# Fitting a minibinder to a mixed hydrophobic and charged surface

A protein surface that mixes hydrophobic side chains with charges and exposed backbone poses a chemical problem: a binder must cover the greasy parts without stranding polar groups away from water. Here that surface belongs to a putative GNAT family acetyltransferase from Bacillales, and the binder is a 66-residue minibinder with three helices.

Target sequence: MANDYFIYHSIPDMDVIGGIVDLHQSIFGISHDLIHKMANKPQLFVIIAMDGKNIIGYKIGYAIDQNKFYSWLGGVDAKYRKHGIATKLMDMQHQYLREEGYKVVRTKTMNKWRGMLLLNIKNGFDVIDTYRDEKGIHKIILEKSLIT

Starting binder: DDDDDSEKSGKFKKAYENNPAAKILMDIFEILRKLDKDSKEYKELNKVYKDLVEFIKPLRDYLFNQ

Predicted structure:
Amino acid sequence: MANDYFIYHSIPDMDVIGGIVDLHQSIFGISHDLIHKMANKPQLFVIIAMDGKNIIGYKIGYAIDQNKFYSWLGGVDAKYRKHGIATKLMDMQHQYLREEGYKVVRTKTMNKWRGMLLLNIKNGFDVIDTYRDEKGIHKIILEKSLIT
Amino acid sequence: DDDDDSEKSGKFKKAYENNPAAKILMDIFEILRKLDKDSKEYKELNKVYKDLVEFIKPLRDYLFNQ
């Protein structure tokens, strides 16, 4: 059965945003202040994947500047992985970004999230930097050109 | 795909730092999650939530483009 995908250019209504928060918490164990953070993000762009009324995936980003976009958060329900949902969400985001004239999409992850790291690399992202945060965790910064 | 440790434009960060409307929206969201979705209180506060989201978006995008 084909999943449905929906796009929002602002914080979604309660049913949708509540589902995103809950899914994010189930995957990453944290959802603290997500609404507050989203409200502060310029050119916020949200994509969700749904199976019926259930939110099974999401991808959220915002503008760094007029040419560069930050792919901020993303996740897929564990029961729905390996069905191409993460790739579809990424493709939809990047198509939108090209249409809007962005030249670069940046993202950040860490070694703990190897599946996301590999997905990014397979889809044309390059590692451009790494650094250690105050907790000693290595962060990996990736970028992909949207011009080509 | 981590939390809010991303780099932002310094110009936008200074202009939009500590936006009080964002804090209000978060508080309203948390209250709504605790309310019975069919209650009068939920329905009334949900209208405020929707209005605040619509108010925040244009201001945020305007400040970014300046």
């Amino acid at each position: 059965m084909a999943n449905d995908y929906f796009i929002y250019h602002s914080i979604p209504d309660m049913d949708v945003i509540g589902g995103i928060v809950d899914l994010h918490q189930s995957i990453f164990g944290i959802s603290h202040d997500l609404i507050h953070k989203m409200a502060n993000k310029p050119q916020l762009f949200v994509i969700i994947a749904m199976d019926g009324k259930n939110i099974i995936g999401y991808k959220i980003g915002y503008a760094i500047d007029q040419n560069k976009f930050y792919s901020w958060l993303g996740g897929v329900d564990a029961k729905y992985r390996k069905h191409g949902i993460a790739t579809k969400l990424m493709d939809m985001q990047h198509q939108y970004l090209r249409e809007e004239g962005y030249k670069v999409v940046r993202t950040k992850t860490m070694n703990k999230w190897r599946g996301m790291l590999l997905l990014n690399i397979k889809n044309g992202f390059d590692v451009i930097d790494t650094y250690r945060d105050e907790k000693g965790i290595h962060k990996i910064i990736l970028e992909k050109s949207l011009i080509t | 795909d981590d939390d809010d440790d991303s780099e932002k434009s310094g110009k936008f960060k200074k202009a939009y730092e500590n936006n009080p409307a964002a804090k209000i929206l978060m508080d309203i969201f948390e209250i709504l999650r605790k309310l019975d979705k069919d209650s009068k209180e939920y329905k009334e506060l949900n209208k405020v939530y929707k209005d605040l989201v619509e108010f925040i978006k244009p201001l945020r995008d305007y400040l970014f483009n300046q």

All structures and binding effects below are inferred by computation, not observed in experiments. Each step mutates the parent sequence, meaning the best binder so far.

## The polar rim and neighboring packing

Problem: Step 1 makes E7S and K23A. Binder Glu7 forms a salt bridge with target Arg106, while binder Lys23 grazes target His36. Does the pair help or harm predicted binding?

Solution: Neither, really, and the parent sequence stays. Ser7 brushes target Ile64, and Ala23 still grazes His36. The salt bridge seems dispensable, perhaps because water competes for its charges.

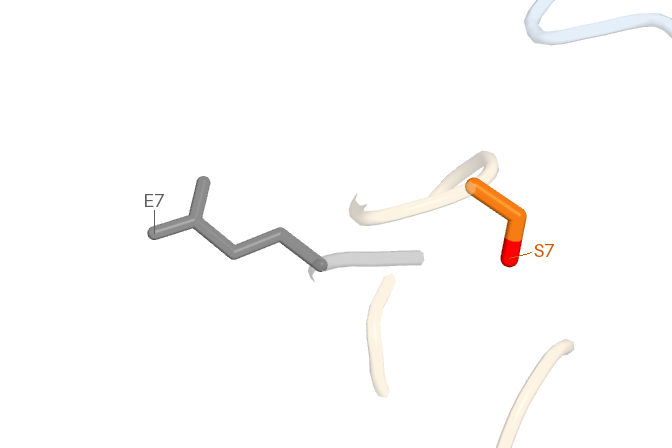
E7S, with the old binder overlaid on the new pose and no target residue near enough to draw; close-ups show old side chains gray, new ones orange and target residues blue. Each close-up shows one of several predicted models, with close polar atoms joined by dashes; some don't hold up in repeat predictions, and the text doesn't count them.

Problem: Step 2 makes N65E. Binder Asn65 hydrogen-bonds to target Gln66. Does the mutation affect modelled binding?

Solution: It doesn't appear to, so Asn65 stays. Glu65 finds no lasting partner, and binder Phe12 leaves target Pro42. The hydrogen bond probably contributes little.

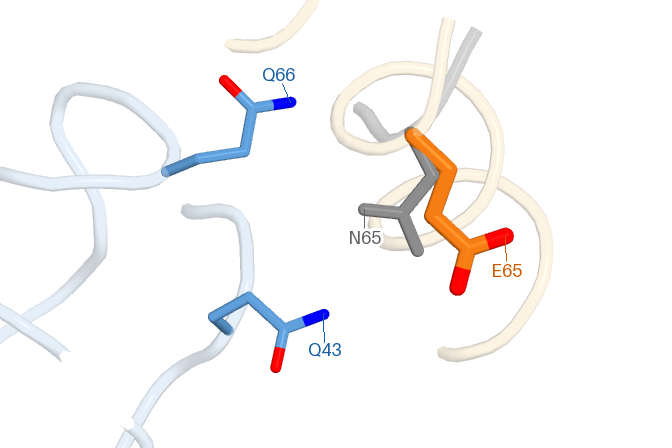
N65E beside target Gln43 and Gln66.

Problem: Step 3 combines F12Y and M26L. Binder Phe12 rests on target Pro42, and binder Met26 on target Asp33 and His36. Where does the variant land relative to the parent sequence?

Solution: Above it in the predictions, and both mutations are kept. Leu26 retains the same partners, while Tyr12 lies against target Asp65. Binder Tyr16, Asn18 and Asn19 gain hydrogen bonds to target Ala63, His36 and Asn40, respectively. Helix 1 may be better seated, though neither mutation can take sole credit.

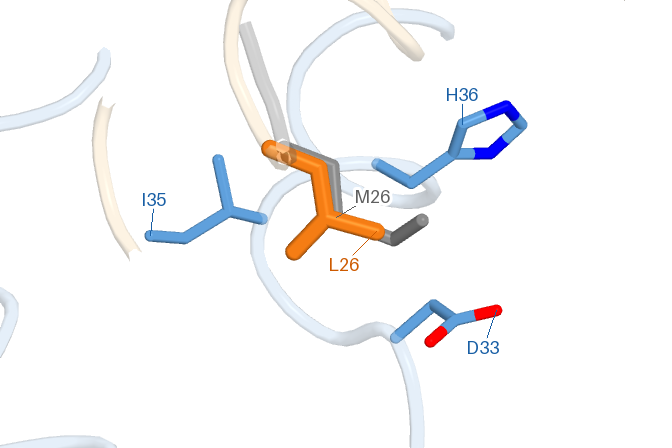
M26L beside target Asp33, Ile35 and His36.

## The Pro42 loop and the target's helices

Problem: Step 4 makes I56L and R60H. Binder Ile56 contacts target Ala39, and binder Arg60 lies along target Asn40, Lys41 and Pro42. How does the pair change affinity?

Solution: It is predicted to lower it sharply, and is dropped. No reliable bound arrangement emerges, so contacts cannot explain the loss or assign it to either mutation.

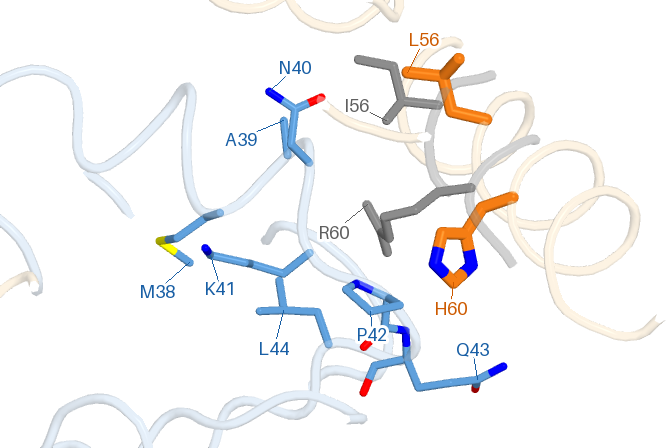
I56L and R60H beside target residues Met38 through Leu44.

Problem: Step 5 makes N18Y and F29A. Binder Asn18 hydrogen-bonds to target His36, and binder Phe29 nestles among target Met14, Ile17, Gly18 and Ile35. Do these mutations do anything to binding?

Solution: Yes, they greatly weaken predicted binding, and neither is kept. The binder cannot be placed with confidence. Removing a ring from a hydrophobic patch is a plausible cause, but Tyr18 could contribute.

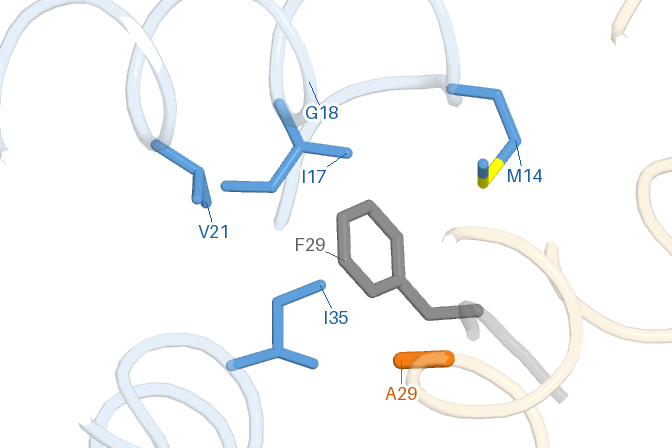
F29A, overlaid on the earlier design's pose, with target Met14, Ile17, Gly18, Val21 and Ile35.

Problem: Step 6 makes D5E and R60K. Binder Asp5 pairs with target Lys108, and binder Arg60 lies along target Asn40 to Pro42. Could these charge-preserving mutations boost affinity?

Solution: No, computed binding weakens, and the parent sequence stands. Glu5 forms salt bridges with target Arg106 and Lys108, and Lys60 hydrogen-bonds to the backbone of target Lys41. However, binder Tyr16 and Asn18 lose their hydrogen bonds, and binder Asp4 leaves target Trp72. These losses may outweigh the local gains.

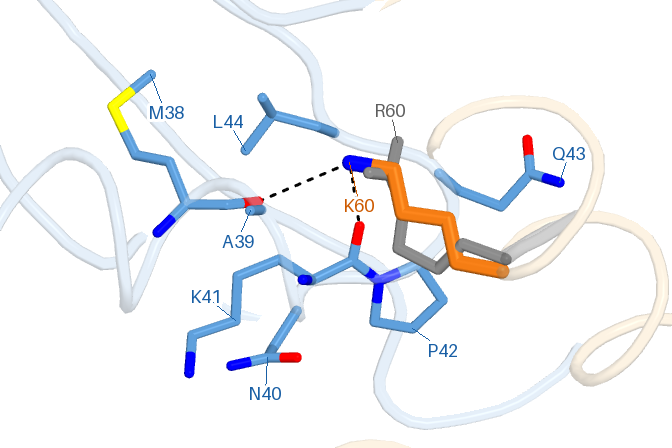
R60K beside target residues Met38 through Leu44.

Problem: Step 7 makes S9L and R60M. Binder Ser9 has no steady partner, while binder Arg60 still lies along target Asn40 to Pro42. Does the pair help or harm predicted binding?

Solution: It helps, and both mutations carry forward. Leu9 reaches target Tyr70, and Met60 rests on target Asn40, although binder Tyr16 and Asn18 again lose their hydrogen bonds. Added hydrophobic contact may compensate, as may removing a positive charge near target Lys41.

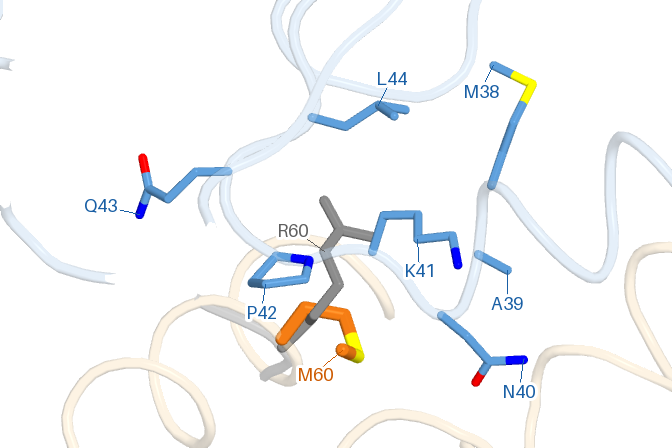
R60M beside target residues Met38 through Leu44.

Problem: Step 8 makes Y16M and F64W. Binder Tyr16 touches target Pro42, and binder Phe64 covers target Pro42, Gln43, Ala63, Asp65 and Gln66. Does this affect how the binder binds?

Solution: It seems to: modelled binding improves, and both are kept. Met16 meets target Asn40, while Trp64 covers much the same patch, exchanging target Gln66 for Ile64. Binder Ser6 and Tyr12 gain hydrogen bonds to the target backbone at Ile64 and Asn40, respectively. The broader ring may fit better, but the benefit could also come from helix 1.

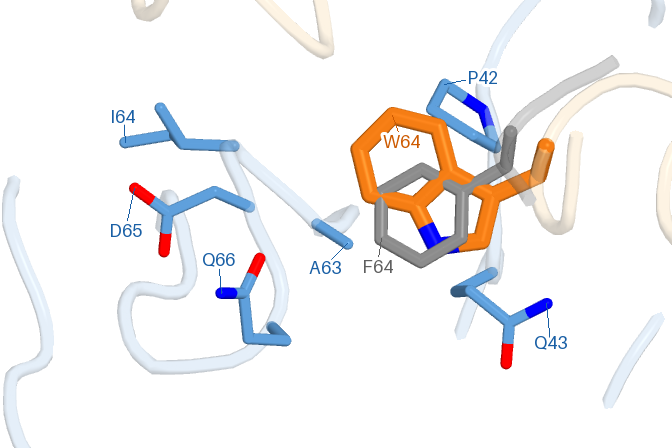
F64W against target Pro42, Gln43 and Ala63 through Gln66.

## The Met14 patch and its charged border

Problem: Step 9 makes F29Y alone. Binder Phe29 sits among target Met14, Ile17, Gly18, Val21 and Ile35. Where does this variant land relative to the parent sequence?

Solution: Below it in the predictions, so Phe29 stays. Tyr29 loses target Gly18 and Val21, and binder Arg33 loses target Met14 and its salt bridge to target Asp22. A hydroxyl is costly to bury without a partner, and probably suits this hydrophobic patch poorly.

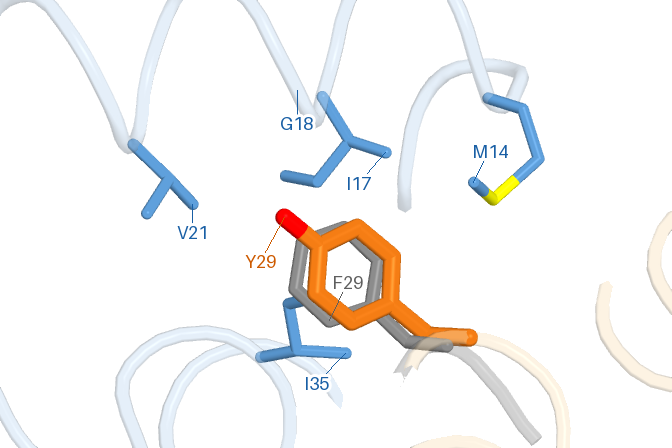
F29Y among target Met14, Ile17, Gly18, Val21 and Ile35.

Problem: Step 10 makes D1E and Y49H. Binder Asp1 skims target Tyr70, Trp72, Lys108 and Lys139. Binder Tyr49 hydrogen-bonds to the backbone of target Pro12 and leans on target Asp13 and Met14. How does affinity change?

Solution: It is predicted to fall steeply, and neither mutation is kept. Glu1 contacts target Trp72, His49 retains only target Met14, and the binder shifts. Histidine may be too short to reach the backbone as tyrosine does, though its effect is not isolated.

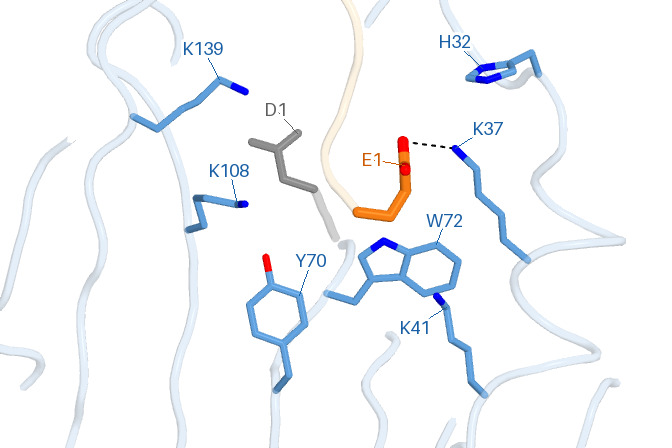
D1E with target residues including Tyr70, Trp72, Lys108 and Lys139.

Problem: Step 11 makes R33E. Binder Arg33 lies against target Met14 and forms a salt bridge with target Asp22. Does reversing the charge do anything to binding?

Solution: Yes, predicted binding becomes far weaker, so Arg33 stays. Glu33 hardly reaches Met14, the salt bridge disappears, and binder Leu25 loses target Ile35. Glutamate probably sacrifices arginine's packing while bringing negative charge toward an acidic surface.

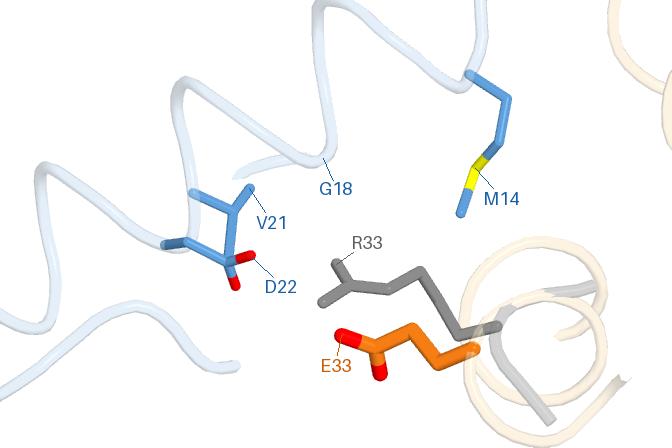
R33E beside target Met14, Gly18, Val21 and Asp22.

## Around Ile64, Asn40 and His36

Problem: Step 12 makes L9M and W64F. Binder Leu9 now touches target Pro42 and Ile64, and binder Trp64 covers target Pro42, Gln43 and Ala63 through Asp65. Could the pair boost affinity?

Solution: No, it is expected to reduce it, and is set aside. Met9 retains only target Ile64. Phe64 keeps tryptophan's partners, but binder Ser6 loses its hydrogen bond to the target backbone. Leucine and tryptophan together probably enclose Pro42 more snugly.

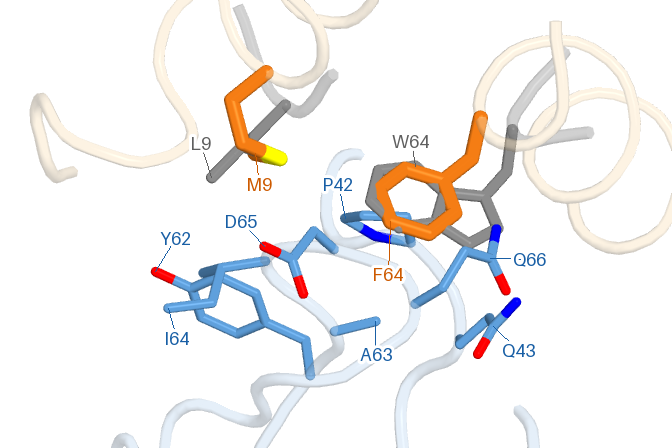
L9M and W64F around target Pro42, Gln43 and Tyr62 through Gln66.

Problem: Step 13 makes A22P. Binder Ala22, in helix 2, touches target His36. Does proline help or harm predicted binding?

Solution: It helps, and joins the parent sequence. Pro22 contacts target His36, Ala39 and Asn40, and binder Leu25 gains target Ile11. Proline often disrupts the middle of a helix but is tolerated near its start, where this ring may add both packing and rigidity.

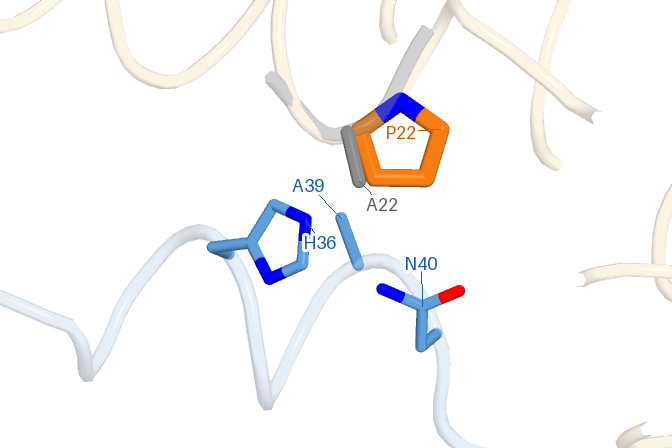
A22P beside target His36, Ala39 and Asn40.

Problem: Step 14 makes M60S. Binder Met60 rests against target Ala39, Asn40 and Lys41. Does the mutation affect binding?

Solution: It seems to: computed binding improves, and Ser60 is kept. Serine only skims target Lys41, Pro42 and Gln43, and binder Asp2 and Asp3 lose hydrogen bonds. The contacts do not explain the gain, though a small side chain might ease crowding.

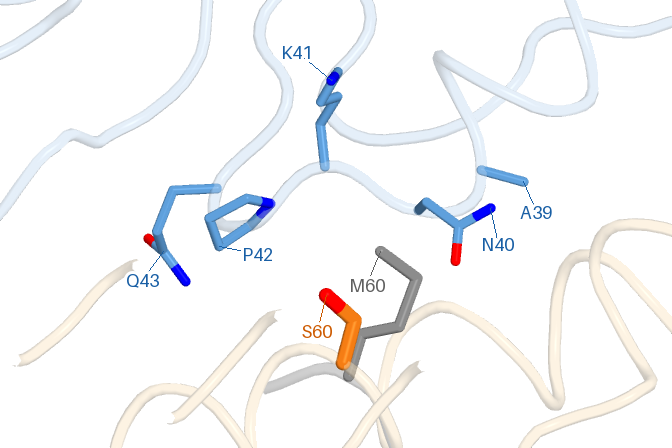
M60S beside target residues Ala39 through Gln43.

Problem: Step 15 makes S6I and Y12V. Binder Ser6 touches target Ile64 and hydrogen-bonds to its backbone. Binder Tyr12 bonds to the backbone of target Asn40 and lies along Asn40 to Pro42. Where does the variant land relative to the parent sequence?

Solution: Far below it in the predictions, and both are discarded. Ile6 has no stable contact, and Val12 only brushes target Asn40 and Pro42. Neither new side chain can hydrogen-bond, which, with the loss of the ring, probably loosens this end of the binder.

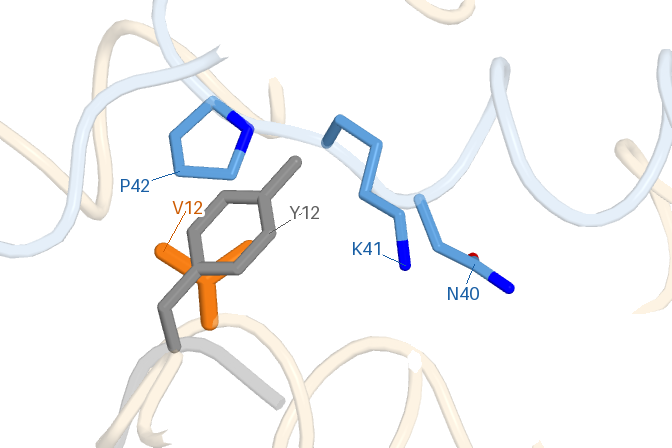
Y12V beside target Asn40, Lys41 and Pro42.

Problem: Step 16 makes L26R and L32F. Binder Leu26 contacts target Ile35 and His36, and binder Leu32 touches target Met14. How does the pair change affinity?

Solution: It lowers predicted affinity, so both leucines stay. Arg26 gains a salt bridge with target Asp33 but loses Ile35, while Phe32 still touches Met14. The charge pair may not repay the lost packing, or phenylalanine may be too bulky.

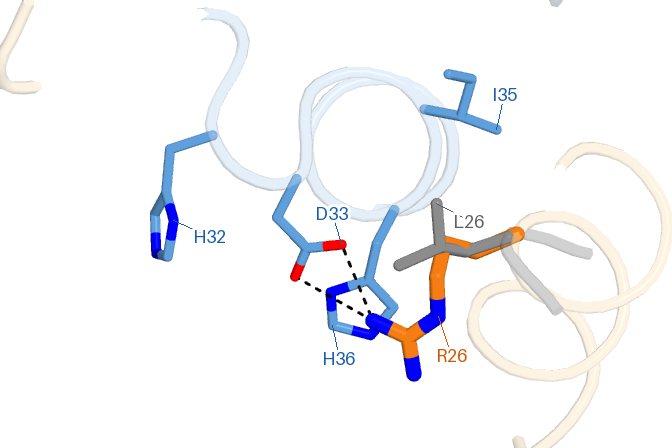
L26R beside target His32, Asp33, Ile35 and His36.

## The whole interface

The best design comes from step 14 and carries S9L, F12Y, Y16M, A22P, M26L, R60S and F64W. Its predicted binding is far better than that of the starting binder, and its interface is modelled with confidence.

Final binder: DDDDDSEKLGKYKKAMENNPAPKILLDIFEILRKLDKDSKEYKELNKVYKDLVEFIKPLSDYLWNQ

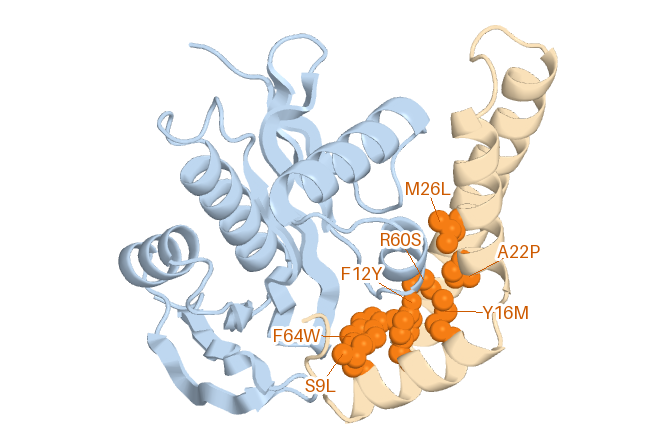
The final complex, with the target pale blue, the binder pale orange and side chains that differ from the start as orange spheres.

Around the target's Met14 patch, the predictions favor binder Phe29, supported by leucines at 25, 26 and 32, with Arg33 reaching target Asp22 and Tyr49 reaching the backbone of target Pro12. Single mutations give the clearest warnings: avoid a ring hydroxyl at binder position 29 and a negative charge at 33.

Around target Asn40, Pro42 and Ile64, they favor binder Pro22 and a small, uncharged Ser60, each tested alone. Paired mutations also support hydrophobic packing from binder Leu9 and Trp64, and hydroxyls on binder Ser6 and Tyr12 that bond to the target backbone. Overall, the predictions favor keeping these backbone hydrogen bonds and close packing over adding salt bridges at the rim.